User: The target is the Xaa-Pro dipeptidyl-peptidase C-terminal domain-containing protein from Paenibacillaceae.

Target sequence, possibly a single domain: MKKAKAKVMRKTRTIRLSRARIQQDLGNGFLRSVFPSRTIEPGEFLTINLTPAPGRVVVNAGWTISGLNEAYATDSFPSSTTNWVLILHNPTATQRTVIPFLISKTN

Starting minibinder: GYVNIKDLFGKPGKIYVDKEKKQLIIEAGEGKMSFDEKTKQAIITKKANVNIKKLDENLDVLEKQLKEYLKKIQ

Modelled complex:
Amino acid sequence: MKKAKAKVMRKTRTIRLSRARIQQDLGNGFLRSVFPSRTIEPGEFLTINLTPAPGRVVVNAGWTISGLNEAYATDSFPSSTTNWVLILHNPTATQRTVIPFLISKTN
Amino acid sequence: GYVNIKDLFGKPGKIYVDKEKKQLIIEAGEGKMSFDEKTKQAIITKKANVNIKKLDENLDVLEKQLKEYLKKIQ
């Protein structure tokens, strides 16, 4: 059974990011890991799994958007002590670029 | 060899290459950043006053500068 036109989910994609471009020591065992940017296509829901550096647990996550219009998170939550899930939606007609980041703490 | 610089607040610093680690080192004030061309990763200590978004936008430039400098010291 196909539901080809009924779902925004046809424009769904899931990725994992585990290698940050920038690692910033925040002190007291906290680390900010900034991951490579990703594009989100018009109408797309992008699920991003963020993995902390080894020996760390997730504390929180966020993102930045290029430009004045934005994608937004429909979900941001830890799925485990070592994985943070962001689900971002681009409701616009223009491709958006997002830079996700993760805050982690030494375990 | 190093290059003298000033940070965003006018404080003195320097840029140089760590030949052993093949990393570009940027020191300003009490802060330090290292950039590794192979991994394309920047490591920033908490003492560094760095605009993360601007840094991310310039990492490709840092990679190019490091490659160029490493060729010169071959």

All structures and binding outcomes here are computed predictions, not measurements.

Would the binder's Ile44Asn/Asp56Trp variant bind more weakly than the starting design, or more strongly?

Advisor: Much more weakly, the prediction says. Binder Ile44 rests against target Ile22 and Gln24 and pairs its backbone with Gln23 and Asp25, while binder Asp56 forms a salt bridge with target Arg21. The candidate cannot be placed reliably on the target. Lost hydrophobic contact at 44 could be responsible, as could the bulky tryptophan.

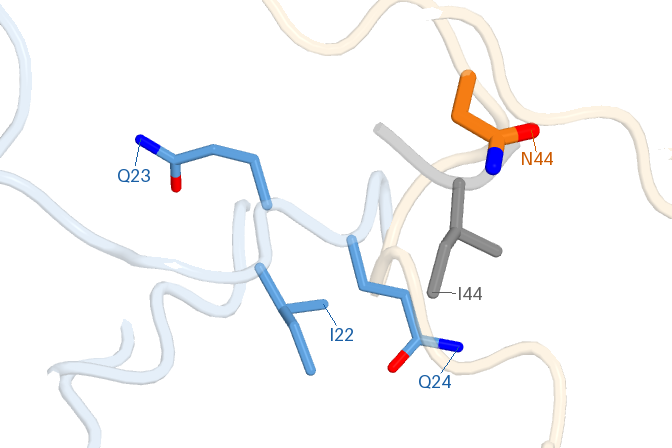
Ile44Asn overlaid on the earlier pose near target Ile22, Gln23 and Gln24, with the old side chain gray, the new one orange and target residues blue. Dashes in these pictures mark polar contacts in a single prediction; the text goes by what most predictions agree on, which may be fewer bonds.

User: Is the interaction likely to be reinforced by Ala42Met/Ile44Ser?

Advisor: No, it is predicted to be severely undermined. Both positions lie in the binder's fourth strand, where Ala42 makes backbone hydrogen bonds with target Arg21 and Gln23. No dependable binding arrangement emerges afterwards. Serine probably cannot replace isoleucine against target Ile22, and methionine may crowd the paired strands.

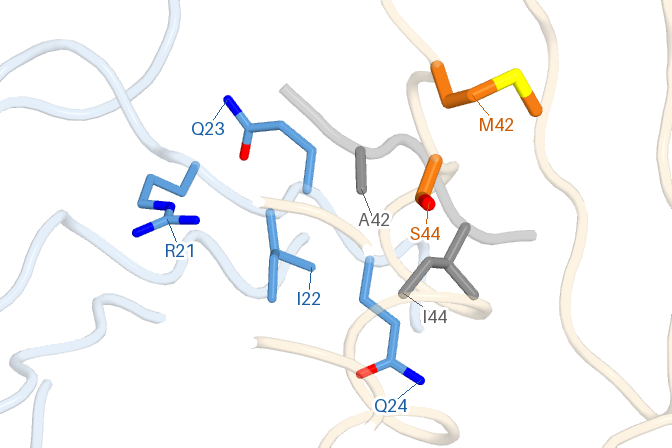
Ala42Met/Ile44Ser overlaid on the earlier pose, beside target Arg21 through Gln24.

User: Assuming Lys46Met/Ile52Val were built, would it beat the running best?

Advisor: Probably not; it is expected to fall far short. Binder Lys46, in a loop, pairs its backbone with target Asp25 and touches Leu26. Ile52, in the binder's second helix, meets target Ile22. The candidate's placement is uncertain, so neither mutation can be singled out.

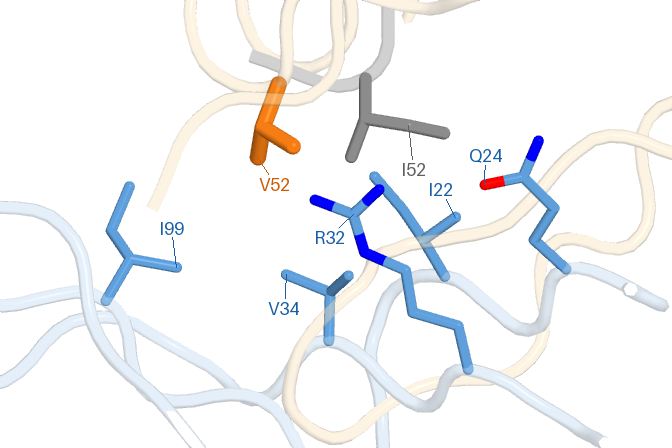
Ile52Val overlaid on the earlier pose, near target Ile22, Gln24, Arg32 and Val34.

User: Evaluate how Asp7Glu/Asp56His affects this binder compared with the running best.

Advisor: It outperforms the reference by a wide predicted margin and becomes the running best. Binder position 56 gives up its salt bridge to target Arg21. Histidine instead nestles against target Ile22, Pro36 and Ile99 and hydrogen-bonds to the Phe35 backbone. Binder Asp60 also loses its bridge to Arg21, while Lys40 and Ala48 gain backbone hydrogen bonds to target Arg21 and Gln24, respectively.

A ring that can also hydrogen-bond seems suited to this largely nonpolar patch. Position 7, in the binder's first helix, has no lasting target contact either way, so His56 is the likelier cause, though it is not tested alone.

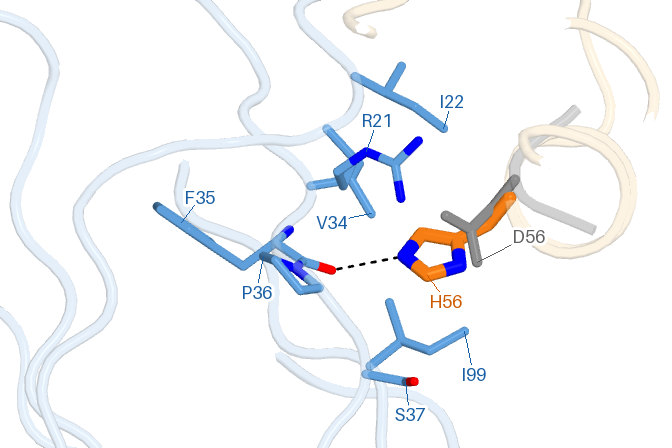
Asp56His among target Arg21, Ile22, Phe35, Pro36 and Ile99.

User: In the computational model, does Gln41Ser/Thr45Val/Ile52Val tighten or loosen the complex?

Advisor: It loosens the modelled complex. Binder position 41 swaps a hydrogen bond to the target's Ala20 backbone for contact with Arg21, and 45 stays peripheral. Val52 only grazes target Ile22, Arg32 and Val34, where isoleucine sits snugly, suggesting it is too short. Binder Ile43 and Ala48 also lose their respective contacts with target Gln23 and Gln24.

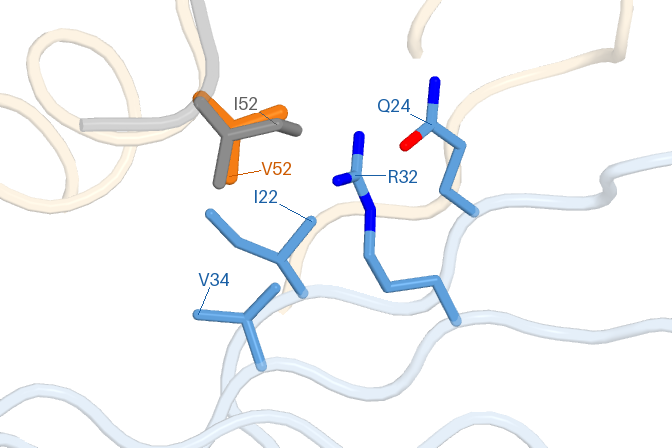
Ile52Val beside target Ile22, Gln24, Arg32 and Val34.

User: Is Leu55Phe/Leu59Phe something I'd regret ordering, binding-wise?

Advisor: Probably; predicted binding gets much worse. Both leucines, on the binder's second helix, lean on target Ile22. Both phenylalanines reach target Arg21, but binder positions 52, 56 and 59 come away from Ile22, and Lys40 loses its hydrogen bond. The larger rings may keep the helix from seating closely.

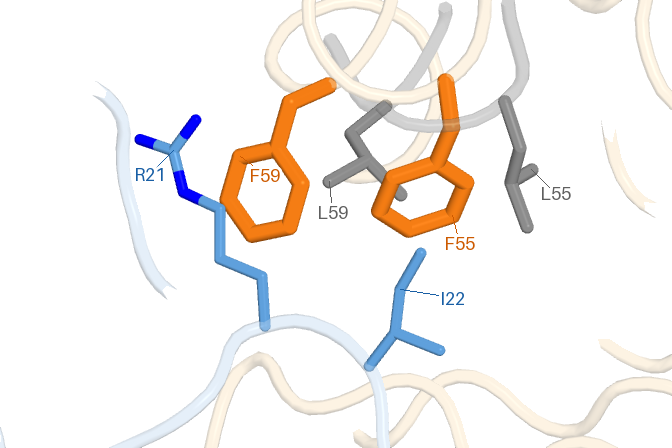
Leu55Phe/Leu59Phe with target Arg21 and Ile22.

User: Would Phe35Trp/Gln41Glu/Ile44Thr bind more weakly than the running best, or more strongly?

Advisor: Far more weakly, by prediction. Binder Thr44 keeps the backbone pairing but loses isoleucine's side-chain contacts with target Ile22 and Gln24. Binder position 41 shifts its hydrogen bond from target Ala20 to Gln23, and binder position 35, in the third strand, still just brushes Arg21. Despite gains elsewhere, including a backbone bond from binder Lys46 to target Asp25, strand pairing appears insufficient without a larger hydrophobic side chain at 44.

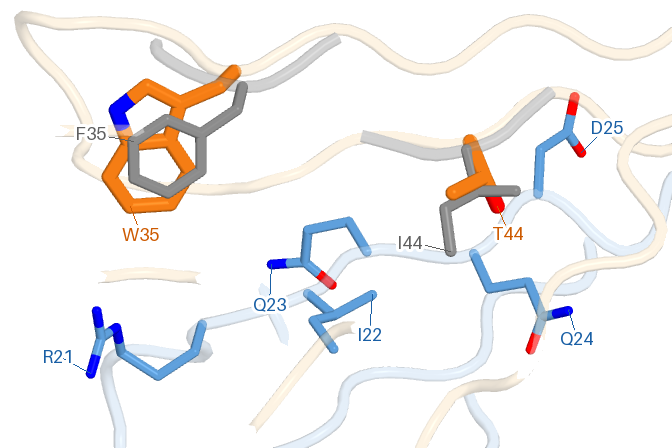
Phe35Trp/Ile44Thr alongside target Arg21 through Asp25.

User: Is the interaction likely to be reinforced by Ala42Ile/Ala48Tyr?

Advisor: No, expect it to be badly undermined. Both binder alanines bond through their backbones, Ala42 to target Arg21 and Gln23, and the loop residue Ala48 to Gln24. The candidate has no trustworthy bound position. One or both sites may lack room for so much bulk.

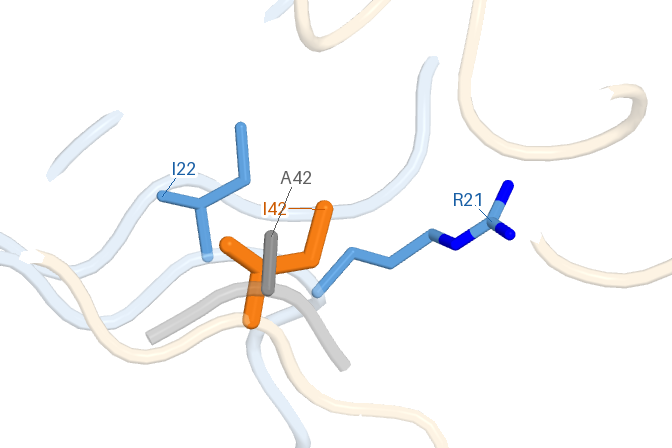
Ala42Ile next to target Arg21 and Ile22.

User: If Ala42Leu/Ile43Leu/Ile52Leu were built, would it beat the running best?

Advisor: Probably not; it is predicted to trail far behind. Binder Leu42 keeps its backbone bonds and adds contact with target Ile22, and position 43 still lies against target Gln23. Leu52 keeps target Arg32 but trades Ile22 and Val34 for Gln24. Leucine branches differently from isoleucine, so shape may matter at 52 even when size is preserved.

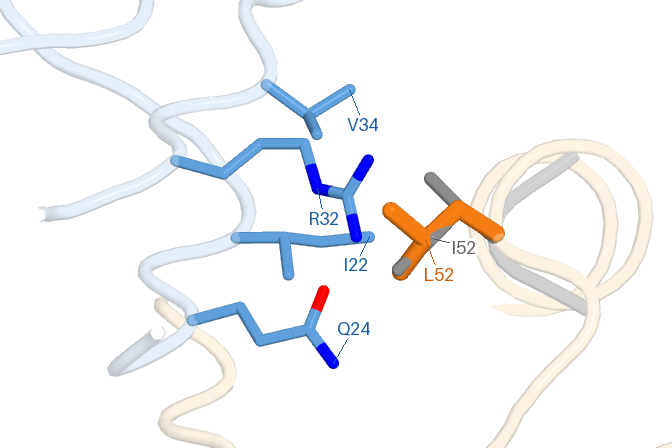
Ile52Leu with target Ile22, Gln24, Arg32 and Val34.

User: Evaluate Lys40Asp/Leu55Ser against the running best.

Advisor: It greatly underperforms the reference in the model. Asp40, on the binder's fourth strand, keeps the backbone hydrogen bond to target Arg21 and adds a salt bridge. However, Ser55 hardly reaches target Ile22, which leucine covers, and binder Ile52 loses that contact too. The new charge pair apparently cannot compensate for the lost hydrophobic packing.

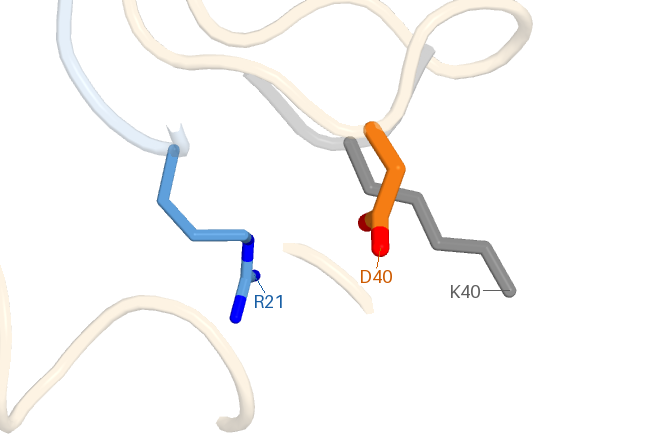
Lys40Asp beside target Arg21.

User: Does Gln41Asp/Ile43Val/Ile52Arg tighten or loosen the modelled complex?

Advisor: It loosens the modelled complex sharply. In the running best, binder Gln41 bonds to target Ala20, Ile43 meets Gln23, and Ile52 sits against Ile22, Arg32 and Val34. The candidate's own contacts are too uncertain to read. Placing arginine beside target Arg32 and two nonpolar residues is one plausible problem.

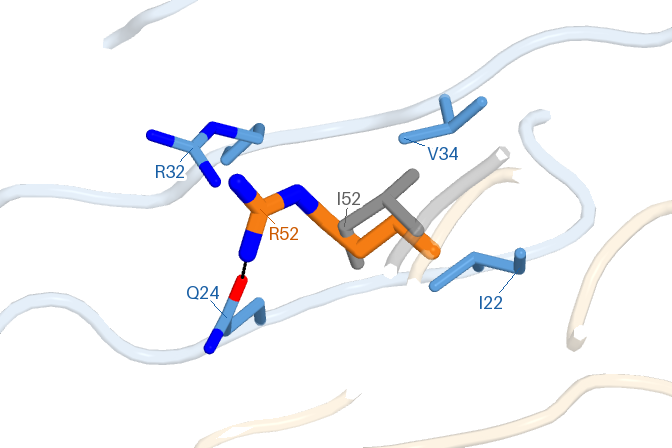
Ile52Arg near target Ile22, Gln24, Arg32 and Val34.

User: Would I regret ordering Ile52Ser/Leu59Ile?

Advisor: Probably; computed binding drops steeply. Binder Ser52 only skims target Ile22 and Arg32, and Ile59 keeps target Arg21 but leaves Ile22. Binder Asp60 regains its salt bridge to Arg21 as Lys40 loses its hydrogen bond there. Poorer burial of Ile22 is a likely explanation.

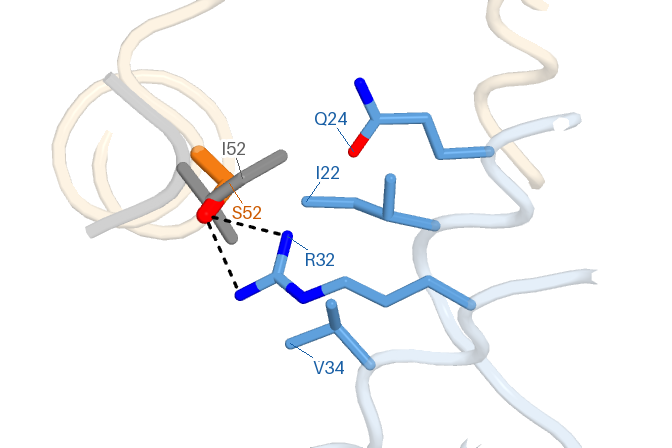
Ile52Ser facing target Ile22, Gln24, Arg32 and Val34.

User: Would Ala42Met/Thr45Ile/Leu59Ile be a weaker binder than the running best, or a stronger one?

Advisor: Much weaker, according to the prediction. Binder Met42 keeps the strand pairing and adds contact with target Ile22, position 45 remains marginal, and Ile59 here retains target Arg21 and Ile22. Again, Arg21 gains binder Asp60 and loses Lys40. These modest shifts do not clearly explain so large a drop.

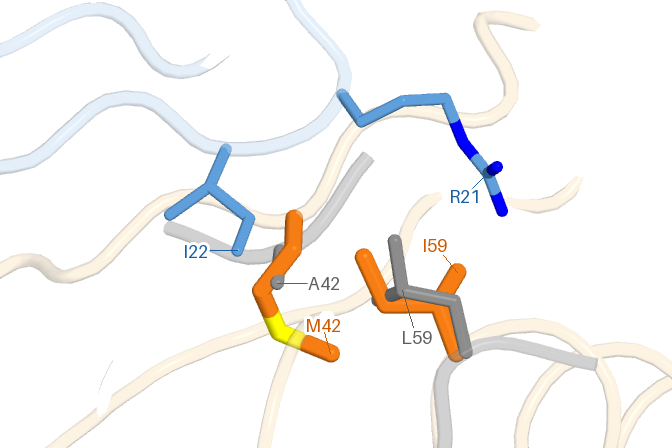
Ala42Met/Leu59Ile with target Arg21 and Ile22.

User: Is Ala42Lys/Ala48Leu likely to reinforce the interaction?

Advisor: No, it is predicted to undermine it heavily. The binder's alanines supply backbone bonds to target Arg21, Gln23 and Gln24, whereas the candidate finds no convincing fit. Lysine at 42 would put length and positive charge near target Arg21, though Leu48 may contribute too.

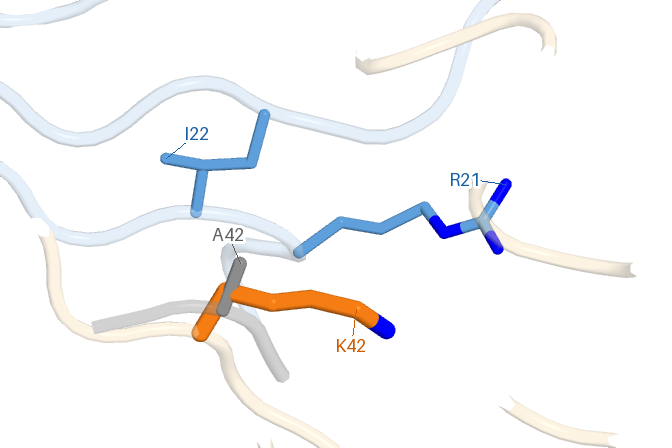
Ala42Lys near target Arg21 and Ile22.

User: Assuming Gln41Asn/Ala42His were made, would it beat the running best?

Advisor: Probably not; the model puts it far below. These binder residues normally hydrogen-bond to the backbone of target Ala20, Arg21 and Gln23, and the mutated complex is poorly defined. Asparagine may not reach as glutamine does, and histidine may be too large for position 42.

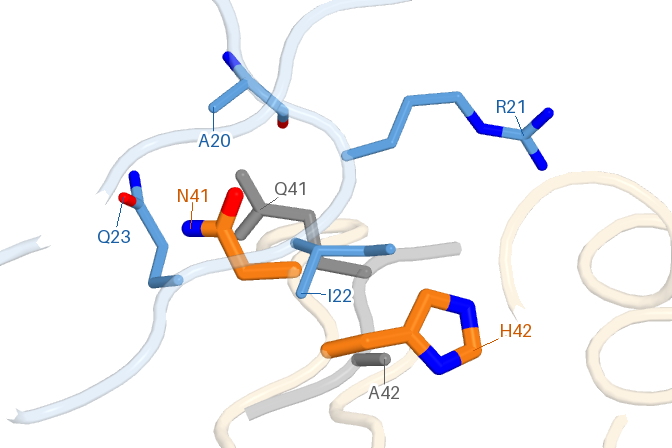
Gln41Asn/Ala42His alongside target Ala20 through Gln23.

User: How does Asn58Lys/Tyr69Leu compare with the running best?

Advisor: It is predicted to outperform the reference, and both mutations are carried forward. Both sit in the binder's second helix, and neither position holds a persistent target contact before or after. Contacts therefore do not explain the gain, although an effect on the binder's own fold is possible.

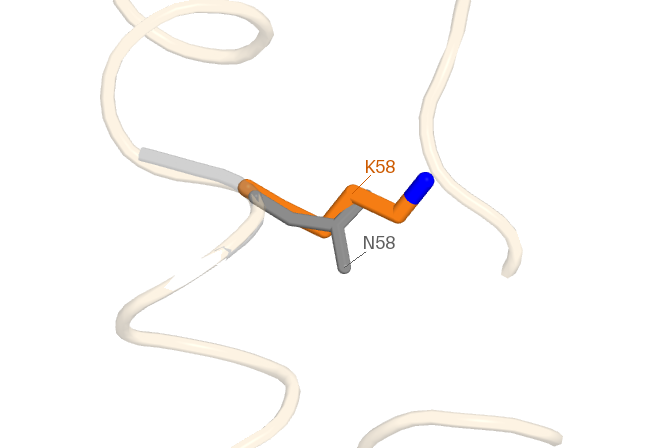
Asn58Lys, with no target residue close enough to be drawn.

User: In the model, does Ile44Glu/His56Glu tighten or loosen the complex?

Advisor: It greatly loosens the predicted complex. In the running best, binder Ile44 covers target Ile22 and Gln24, while His56 touches Ile22, Pro36, Ser37 and Ile99 and bonds to the Phe35 backbone. With glutamates, no reliable arrangement remains. Burying negative charges against this largely nonpolar surface is probably costly.

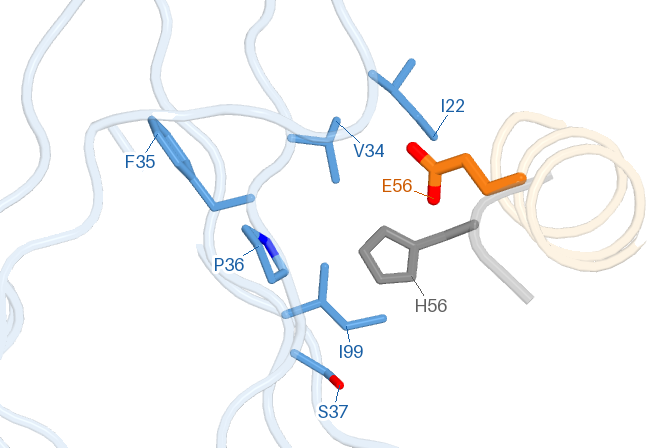
His56Glu overlaid on the earlier pose, near target Ile22, Phe35, Pro36 and Ile99.

User: Is Ala42Val/His56Asp an order I'd regret?

Advisor: Probably; expected binding is far poorer. Binder Val42 keeps alanine's backbone bonds and the contact with target Ile22 that alanine now makes. Of histidine's target partners, Asp56 retains only Ile99. Binder Lys40 also loses target Arg21, and Leu59 loses Ile22. This supports a role for His56, though valine may share the blame.

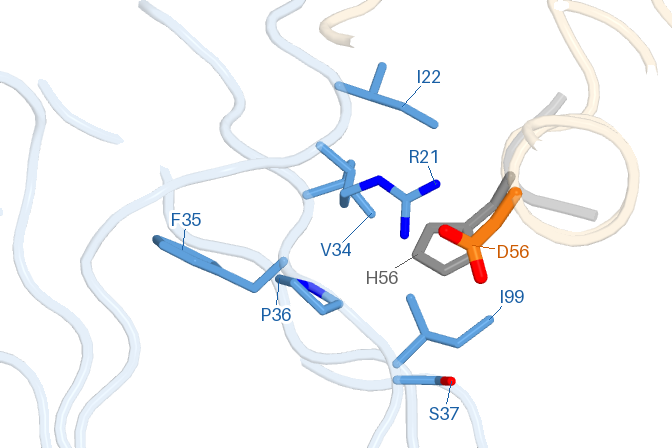
His56Asp among target Arg21, Ile22, Phe35, Pro36 and Ile99.

User: Would Ile26Phe/Glu37Leu/Thr45Asn bind more weakly than the running best, or more strongly?

Advisor: More strongly, the prediction says, and it becomes the running best. Binder positions 26, in the second strand, and 37, in a loop, make no sustained target contact in either form. Thr45 lightly touches target Gln24 and Asp25, Asn45 only Asp25, and binder Ile52 loses target Val34. The contacts offer no clear reason for the improvement.

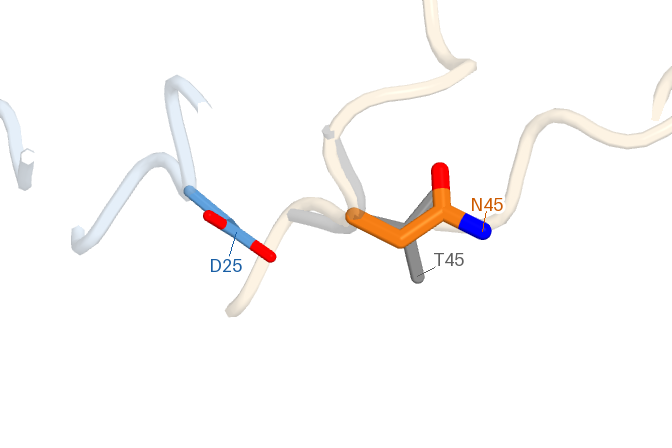
Thr45Asn beside target Asp25.

User: Which design is best overall, and what does this target want from a binder?

Advisor: The best carries Asp7Glu/Ile26Phe/Glu37Leu/Thr45Asn/Asp56His/Asn58Lys/Tyr69Leu. It has a confidently modelled interface and is predicted to bind far better than the start.

Its sequence is: GYVNIKELFGKPGKIYVDKEKKQLIFEAGEGKMSFDLKTKQAIINKKANVNIKKLHEKLDVLEKQLKELLKKIQ

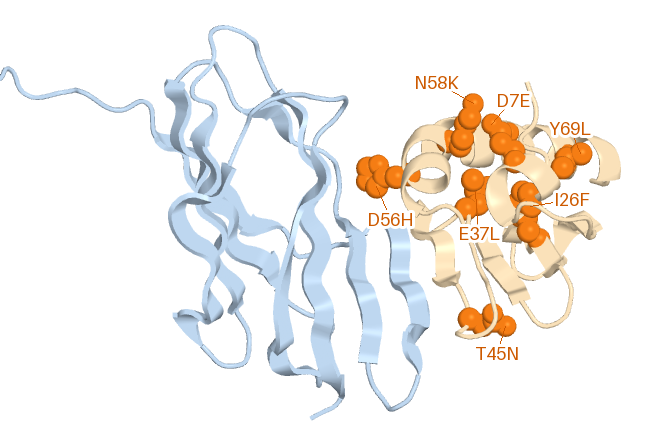
The whole final complex, with the target pale blue, the binder pale orange and side chains that differ from the start as orange spheres.

The predictions favor a binder strand paired along target Arg21 to Asp25, with a helix helping to bury target Ile22. On the strand, they favor a small alanine at 42 and a hydrophobic isoleucine at 44, both making backbone hydrogen bonds. Binder Thr39, Lys40 and Gln41 extend the bonding to target Arg19, Arg21 and Ala20, respectively, while Ile43 rests on Gln23 and Lys46 on Asp25 and Gly27.

On the helix, they favor aliphatic Ile52, Leu55 and Leu59 around target Ile22. At 56, they favor histidine, which combines packing against target Pro36 and Ile99 with a hydrogen bond to the Phe35 backbone.

They disfavor larger residues at binder position 42, polar ones at 44 or 55, shorter, reshaped or charged ones at 52, paired aromatic rings at 55 and 59, and acids at 56. Salt bridges to target Arg21 appear to be a poor trade for covering Ile22. Every candidate combines mutations, so these preferences for individual positions remain inferences.